# Designing a minibinder against a CBS domain, mutation by mutation

A protein surface that mixes oily side chains with charged ones poses a chemical problem. A binder has to cover the hydrophobic patches closely enough to exclude water, while leaving nearby polar groups either solvated or paired. Here that surface belongs to a CBS domain-containing protein from Eubacteriales, and the binder is a 92-residue helical miniprotein.

Target sequence: MKLKEIMTPSVVRIHPEETVDVAARMLTHYNIGALPVCDDQGRLVGMITDRDVVIRCVASGHLPEKTHVRDIMTGRVVCGSPEMDTGVAAHLMGREQVRRLPVVEQGRLCGMVSVGDLACIDETNYDAAEALGGICTNLLEK

Starting binder: SNMIEKEFINLIEELKEFSEEFAEARRTGKYSKKLLRRAKRLLKDVKKLYDKAERAYEESGKSDDELHEMIFDLFILSQIMELIIEIIEKNQ

The predicted pose of the binder on its target:
């Protein structure tokens, strides 16, 4: 199975010159923990997380409305490609300790994959006990 | 390797037992410290086996489909266990 088959193709993104308070509002409004940072040509230049806002801006004494996304974002971003196998993507996400993987083609952001997408689990209506039990039962029956 | 596969099956059996224990805790609302300790031990075991499978997969020249599938399964299980630990911790 390929990432292009399971990824979310309409990805909310923010510009590196935007302010951190706008980023925080977008994270809250869309109920997401991470926001890809893209330039005017759609190229992925970073990621900004709710943790980045708290630790690198607010807790560091910077004003969100006067701080640019590029100043606190994570610039080195682990990415997948649309043709990448889902097993390869899971391995990469586990090694890099990331729960969301931007999908990039020729430098441009074209989608996003979450752990829930890889597990075929709806994270918004999640029953962790049922998921764990079901996965383990399926693995034991192989 | 045969040893890794046996470790995998044993770990999956333990995780299945734990899922039932966690489901009971959810039904009763009683999240013990013992339950949390077991969840954390199981997460460590999942991550250790993940590392073993990853090394074995690399040593195979990235050609062993069974190890590749096992690595995927262990990653998914680790993420579910991290979520379960968060749920238990919020209810302490």
């Amino acid at each position: 199975m390929k990432l292009k088959e399971i990824m979310t193709p309409s990805v909310v993104r923010i510009h590196p010159e935007e302010t951190v308070d706008v980023a925080a509002r977008m994270l809250t409004h869309y109920n997401i923990g991470a926001l890809p940072v893209c330039d005017d040509q759609g190229r992925l230049v970073g990621m900004i997380t709710d943790r980045d806002v708290v630790i690198r801006c607010v807790a560091s004494g910077h004003l969100p409305e006067k701080t640019h996304v590029r100043d606190i974002m994570t610039g080195r971003v682990v990415c997948g490609s649309p043709e990448m196998d889902t097993g390869v993507a899971a391995h990469l996400m586990g090694r890099e300790q990331v729960r969301r993987l931007p999908v990039v083609e020729q430098g441009r952001l074209c989608g996003m994959v979450s752990v829930g997408d890889l597990a075929c689990i709806d994270e918004t209506n999640y029953d962790a006990a049922e998921a764990l039990g079901g996965i383990c039962t399926n693995l034991l029956e192989k | 390797s045969n040893m890794i596969e046996k470790e995998f099956i044993n770990l999956i059996e333990e995780l299945k037992e734990f899922s039932e224990e966690f489901a009971e805790a959810r039904r009763t609302g009683k999240y013990s410290k013992k339950l949390l300790r077991r969840a954390k031990r199981l997460l460590k075991d999942v991550k250790k086996l993940y590392d073993k499978a990853e090394r074995a997969y690399e040593e195979s020249g990235k050609s062993d489909d069974e190890l590749h599938e096992m690595i995927f399964d262990l990653f998914i299980l680790s993420q579910i266990m991290e979520l379960i630990i968060e749920i238990i911790e919020k209810n302490q």

Nothing here is measured in a lab: the structures are computed, and each effect is judged from a prediction.

At the start, the binder's first helix lies along target A129, L132, C136 and L140. Its second helix offers glutamates to target R95, and its third reaches target A90, R99, V115 and L118. Each trial mutates the baseline, meaning the best design so far, and is compared with it.

## Trial 1: L83→F

The binder is changed by L83→F, and what follows for predicted binding is no net effect. On the third helix, L83 touches target Y126. The larger ring also reaches target A128, but binder Q79 loses its hydrogen bond to target R99, which may offset the gain. The baseline stays.

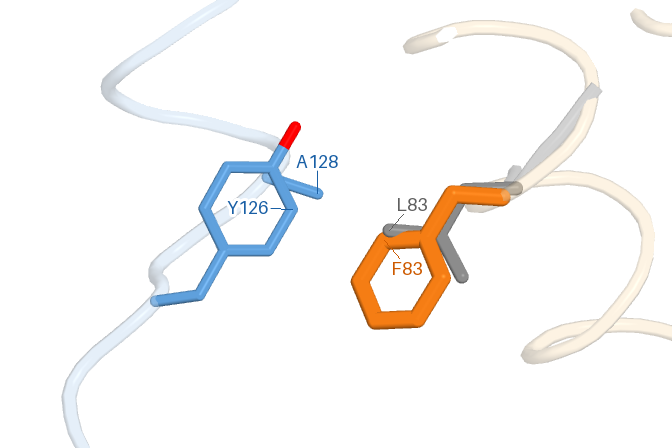
L83→F beside target Y126 and A128, with the old side chain in gray, the new one in orange and target residues in blue. Here and below, any dashes link polar atoms that lie close in one sampled model; the text follows the consensus of the predictions, so the two can differ.

## Trial 2: A53→I and F75→L

The predicted effect of A53→I with F75→L on affinity is strongly beneficial. Position 53, on the second helix, has no lasting target contact before or after. On the third helix, F75 lies against target A90, M93, G94 and V115, whereas L75 meets target R76 because the binder has shifted.

Binder D65 gains salt bridges to target R43 and R108, and binder I9 reaches target L140, while old contacts with target R99, L139 and K142 disappear. Removing the ring may permit a better seating, though neither mutation is tested alone. Both enter the baseline.

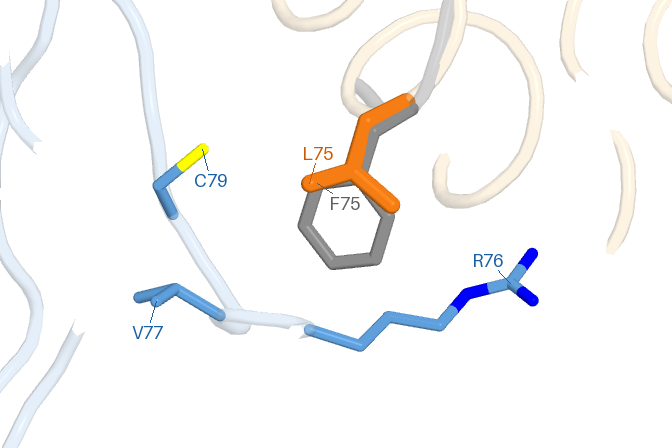
F75→L near target R76, V77 and C79, with the old binder laid onto the new pose.

## Trial 3: R26→I and R38→K

Under R26→I and R38→K, predicted affinity goes down sharply. On the first helix, R26 forms a salt bridge with target D127 and a hydrogen bond to the backbone of target Y126. R38, on the second helix, has no regular target partner. Isoleucine cannot make those polar bonds, but the variant cannot be placed reliably, so the cause remains uncertain. Both mutations are dropped.

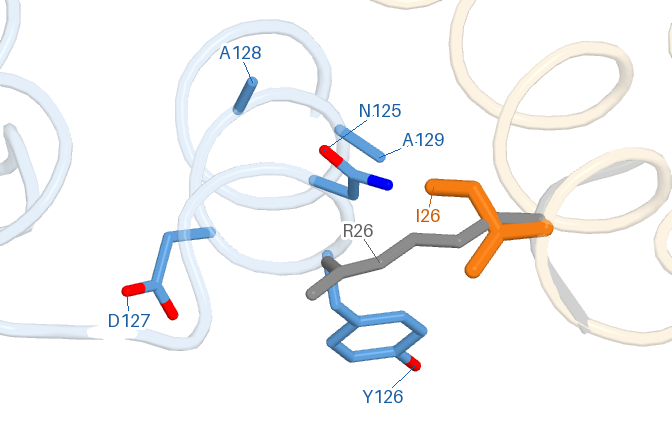
R26→I beside the target stretch from N125 to A129.

## Trial 4: H68→F and E86→A

With H68→F and E86→A, the interface is expected to become weaker. Both sit on the third helix. Phenylalanine keeps the histidine's contacts with target R43 and G107 but cannot hydrogen bond to the target backbone at L44 and G107. Alanine gives up a salt bridge to target R95, and binder E82 loses its own bridge there. Either polar loss could be responsible, and neither mutation is kept.

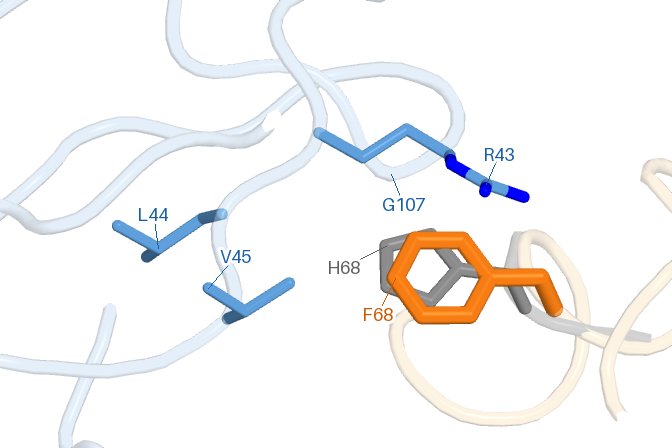
H68→F among target R43, L44, V45 and G107.

## Trial 5: E5→A and F8→L

The first helix is changed by E5→A and F8→L, with no net effect on modelled binding. Position 5 holds no target contact either way, and F8 only grazes target L139, so leucine has little to lose. Elsewhere, binder D73 pairs with target K142, while contacts with target I135 and L140 slip. The baseline stands.

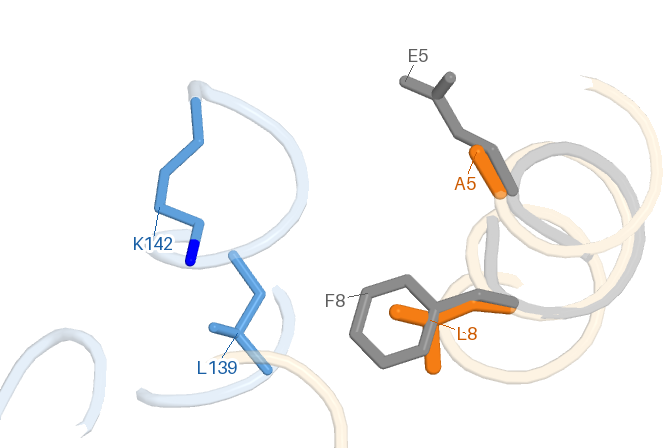
F8→L and E5→A with target L139 and K142.

## Trial 6: R26→E

No effect on affinity is expected from R26→E. The arginine's bonds to target Y126 and D127 vanish, and a negative charge now sits near that aspartate. Meanwhile, binder E69 and D73 gain salt bridges to target K142, which may compensate. The mutation is not kept here, but it suggests that losing the arginine does not by itself explain trial 3.

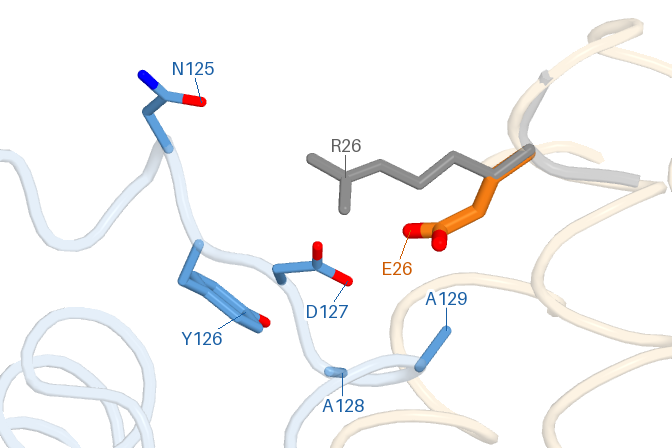
R26→E near target Y126, D127 and their neighbors.

## Trial 7: S19→N and F72→Y

Under S19→N and F72→Y, computed affinity falls steeply. In the baseline, S19 on the first helix rests against target L132, and F72 on the third nestles among target L44, C79, V104 and G107. Asparagine may crowd the first site, or tyrosine may bury an unpaired hydroxyl in the second. With no dependable pose for the variant, both ideas are guesses. The pair is discarded.

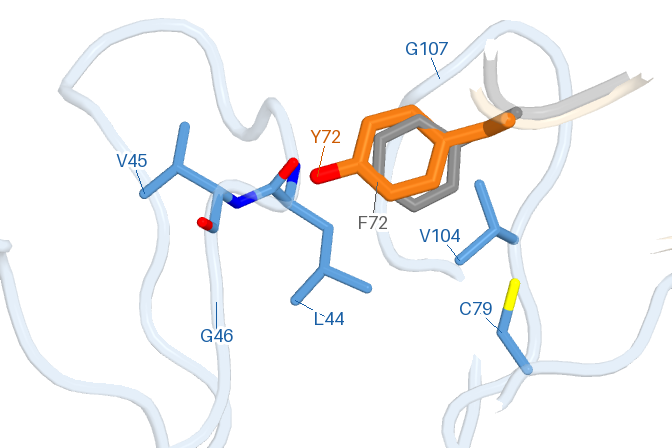
F72→Y among target L44, C79, V104 and G107, with the variant laid onto the earlier design's pose.

## Trial 8: F22→Y and I76→D

With F22→Y and I76→D, the interface is predicted to become much weaker. On the first helix, tyrosine keeps the contact with target A129 but loses A128. On the third, I76 covers target C79, G80 and S81, whereas aspartate pairs with target R51 in a shifted pose. Binder D65 loses its bridges to target R43 and R108. The cost of burying a charge plausibly drives the move, though the tyrosine may contribute. Neither is retained.

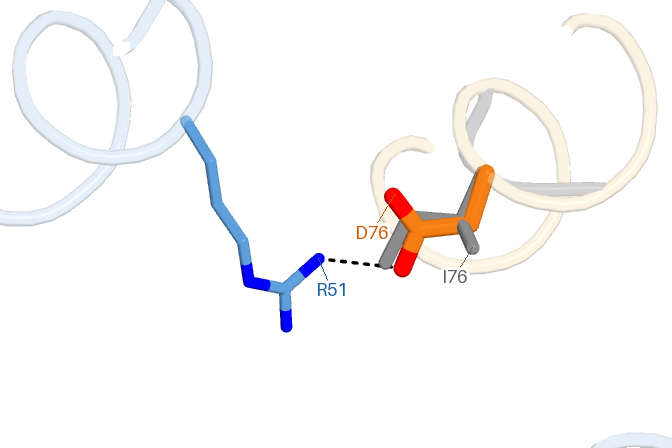
I76→D with target R51, the old binder laid onto the new pose.

## Trial 9: E5→N and Y50→Q

The binder takes on E5→N and Y50→Q, and predicted binding is essentially unchanged. Position 5 still has no target partner. Y50, on the second helix, only brushes target R76, so losing that contact probably costs little. The baseline remains.

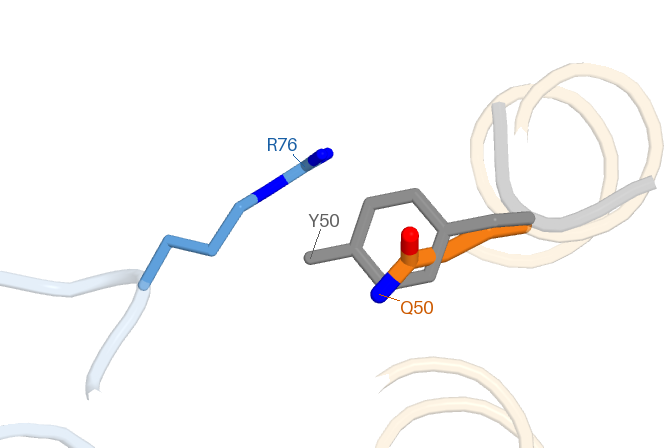
Y50→Q beside target R76.

## Trial 10: R26→E and F72→W

The computed effect of R26→E with F72→W on affinity is beneficial. E26 again sits near the like charge of target D127. Tryptophan keeps the phenylalanine's neighbors, adds target V77 and hydrogen bonds to the backbone of target L44. Binder E54 also gains a salt bridge to target R76.

Because R26→E alone is neutral on this same baseline, the gain points to tryptophan, whose indole offers both a broader hydrophobic face and an NH donor. Both mutations are carried forward.

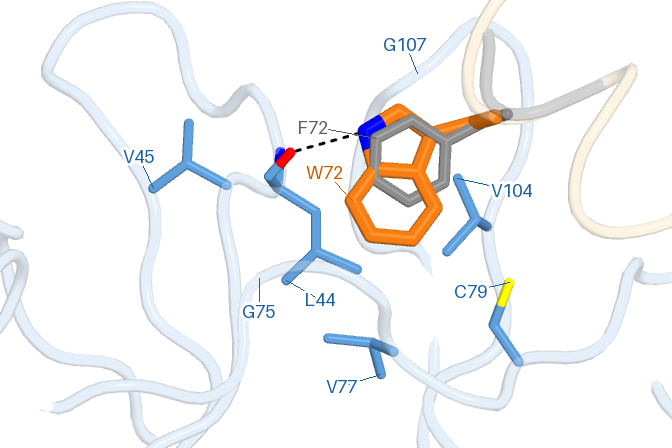
F72→W among target L44, V77, C79, V104 and G107.

## Trial 11: H68→F and D73→N

Under H68→F and D73→N, predicted affinity goes down. Phenylalanine again forfeits the hydrogen bond to the backbone of target L44. Further along the third helix, asparagine stays against target L139 but loses the aspartate's salt bridge to target K142. This second setback with H68→F suggests that the histidine matters, although it is never mutated alone. The baseline is unchanged.

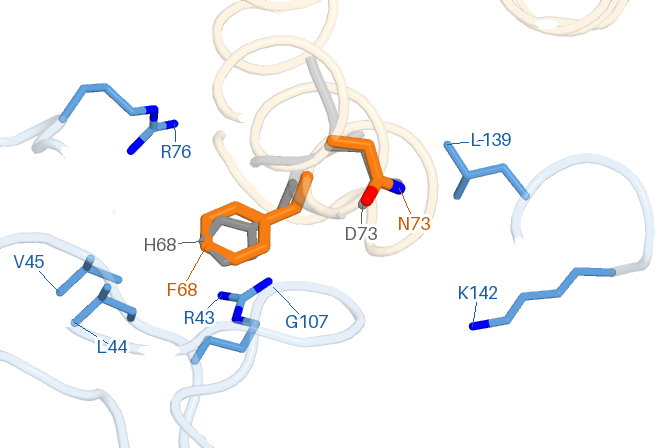
H68→F and D73→N with target R43, L44, G107, L139 and K142.

## Trial 12: Y50→L and I80→L

With Y50→L and I80→L, the modelled interface becomes neither stronger nor weaker. L50 preserves the contact with target R76. On the third helix, L80 holds target A131 and L132 but lets go of M84. Binder F22 gains target A128, while binder I76 loses target G80. These look like even trades, and neither mutation is adopted.

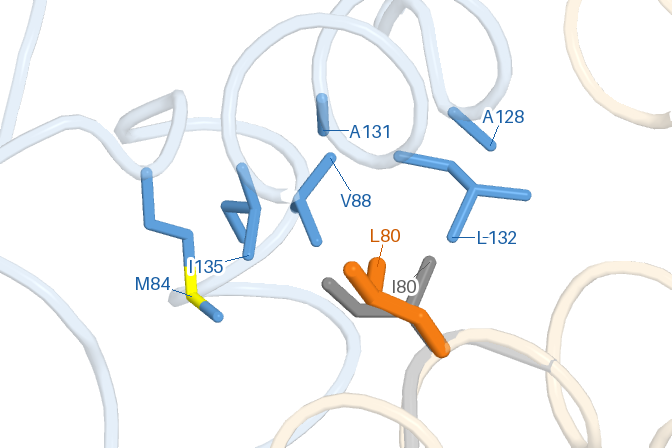
I80→L near target M84, A131, L132 and I135.

## Trial 13: L83→F

The binder is changed by L83→F once more, and what follows for predicted binding is enhancement. In this baseline, L83 touches only target H91. The ring spans target V88, H91, Y126 and A128, and binder E86 gains a hydrogen bond to target H91. The same mutation is neutral in trial 1, so the intervening shift in pose has probably brought it to a hollow it can fill. It joins the baseline.

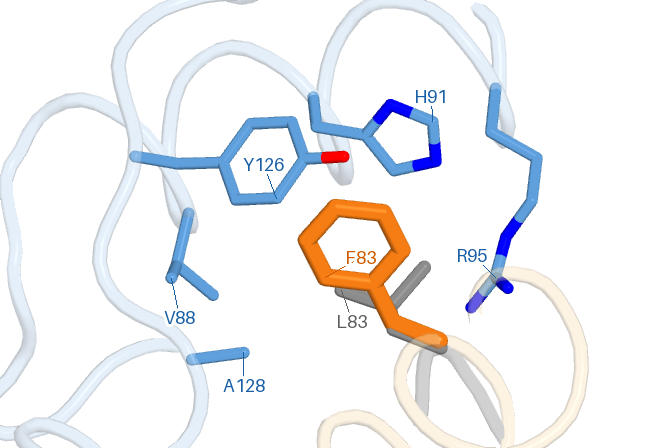
L83→F among target V88, H91, R95, Y126 and A128.

## Trial 14: K62→H

For K62→H, no effect on affinity is expected. Either side chain at this loop position just skims target R43, which probably leaves little at stake. A new salt bridge between binder E69 and target R108 brings no evident benefit. The lysine stays.

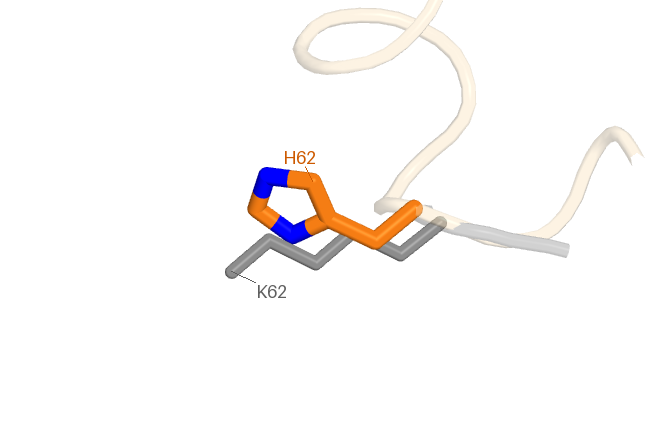
K62→H, with no target residue close enough to be drawn.

## Trial 15: E13→Q

Under E13→Q, predicted affinity holds steady. Both side chains lean from the first helix onto target L140, suggesting that this contact needs no charge. Binder L77 also settles against target I135. The baseline keeps its glutamate.

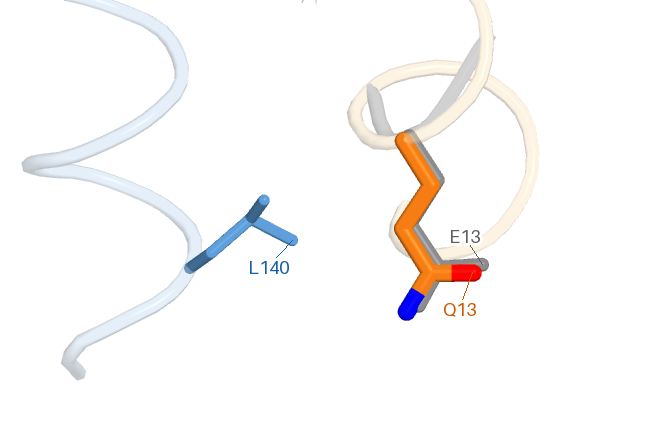
E13→Q beside target L140.

## Trial 16: S19→F and L77→I

With S19→F and L77→I, the interface is predicted to become far weaker. Phenylalanine extends beyond the serine's partner, target L132, to A129 and G133. On the third helix, L77 lightly touches target L132, I135, C136 and L139, whereas isoleucine rests on I135. Binder F8 gains target L139, but binder K16 loses target C136 and T137.

The bulky ring may wedge part of the first helix away. That would fit the result with asparagine in trial 7, though neither trial isolates position 19. Both mutations are dropped.

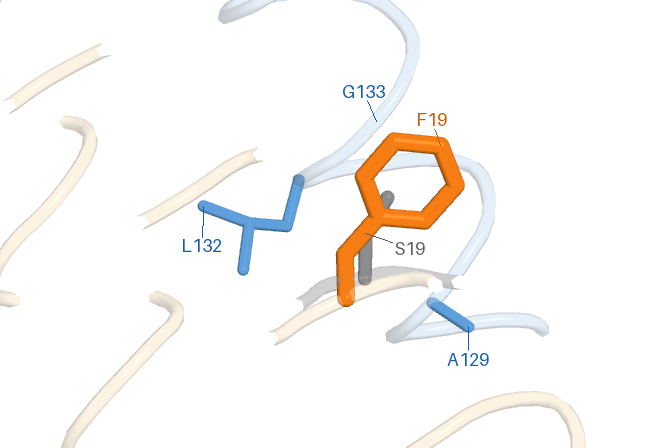
S19→F against target A129, L132 and G133.

## The final design: R26→E, A53→I, F72→W, F75→L and L83→F

The best design is the one from trial 13. It is predicted to bind far better than the start, and its interface is modelled with confidence.

Final binder: SNMIEKEFINLIEELKEFSEEFAEAERTGKYSKKLLRRAKRLLKDVKKLYDKIERAYEESGKSDDELHEMIWDLLILSQIMEFIIEIIEKNQ

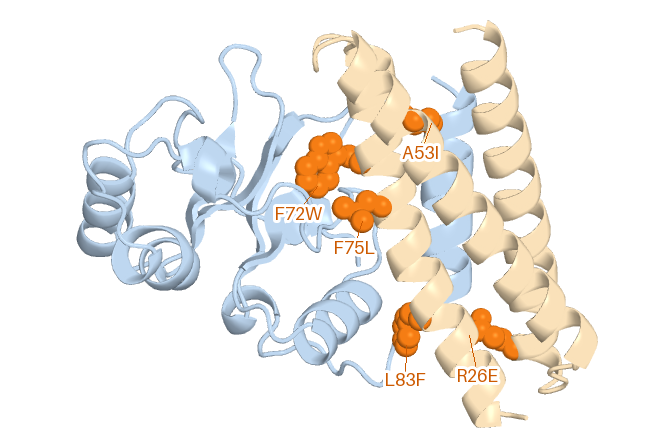
The final complex, with the target in pale blue, the binder in pale orange and side chains that differ from the start as orange spheres.

## What this target wants from a binder

The predictions favor a third helix with large aromatics at two sites: tryptophan at 72, bonded to the backbone of target L44, and phenylalanine at 83, between target V88, H91, Y126 and A128. Both gains come in the pose that arrives jointly with binder I53 and L75. Between the aromatics, aliphatic side chains at 76 and 80 cover the target around C79 and L132.

Polar partners flank this core. Binder H68 bonds to the target backbone, while the binder's acids meet target arginines: D65 with R43 and R108, E54 with R76, and E82 and E86 with R95. The first helix adds hydrophobic cover from target A128 to L140 through binder I9, I12, F18 and F22, apparently with a need for something small at 19.

The predictions argue against bulk at binder position 19, phenylalanine at 68, tyrosine at 72 and aspartate at 76, although each warning rests on paired mutations. They also disfavor R26→I with R38→K, for unclear reasons. Binder positions 5, 8, 13, 50 and 62 tolerate the substitutions tried, and a neutral mutation can be worth repeating once the pose has changed.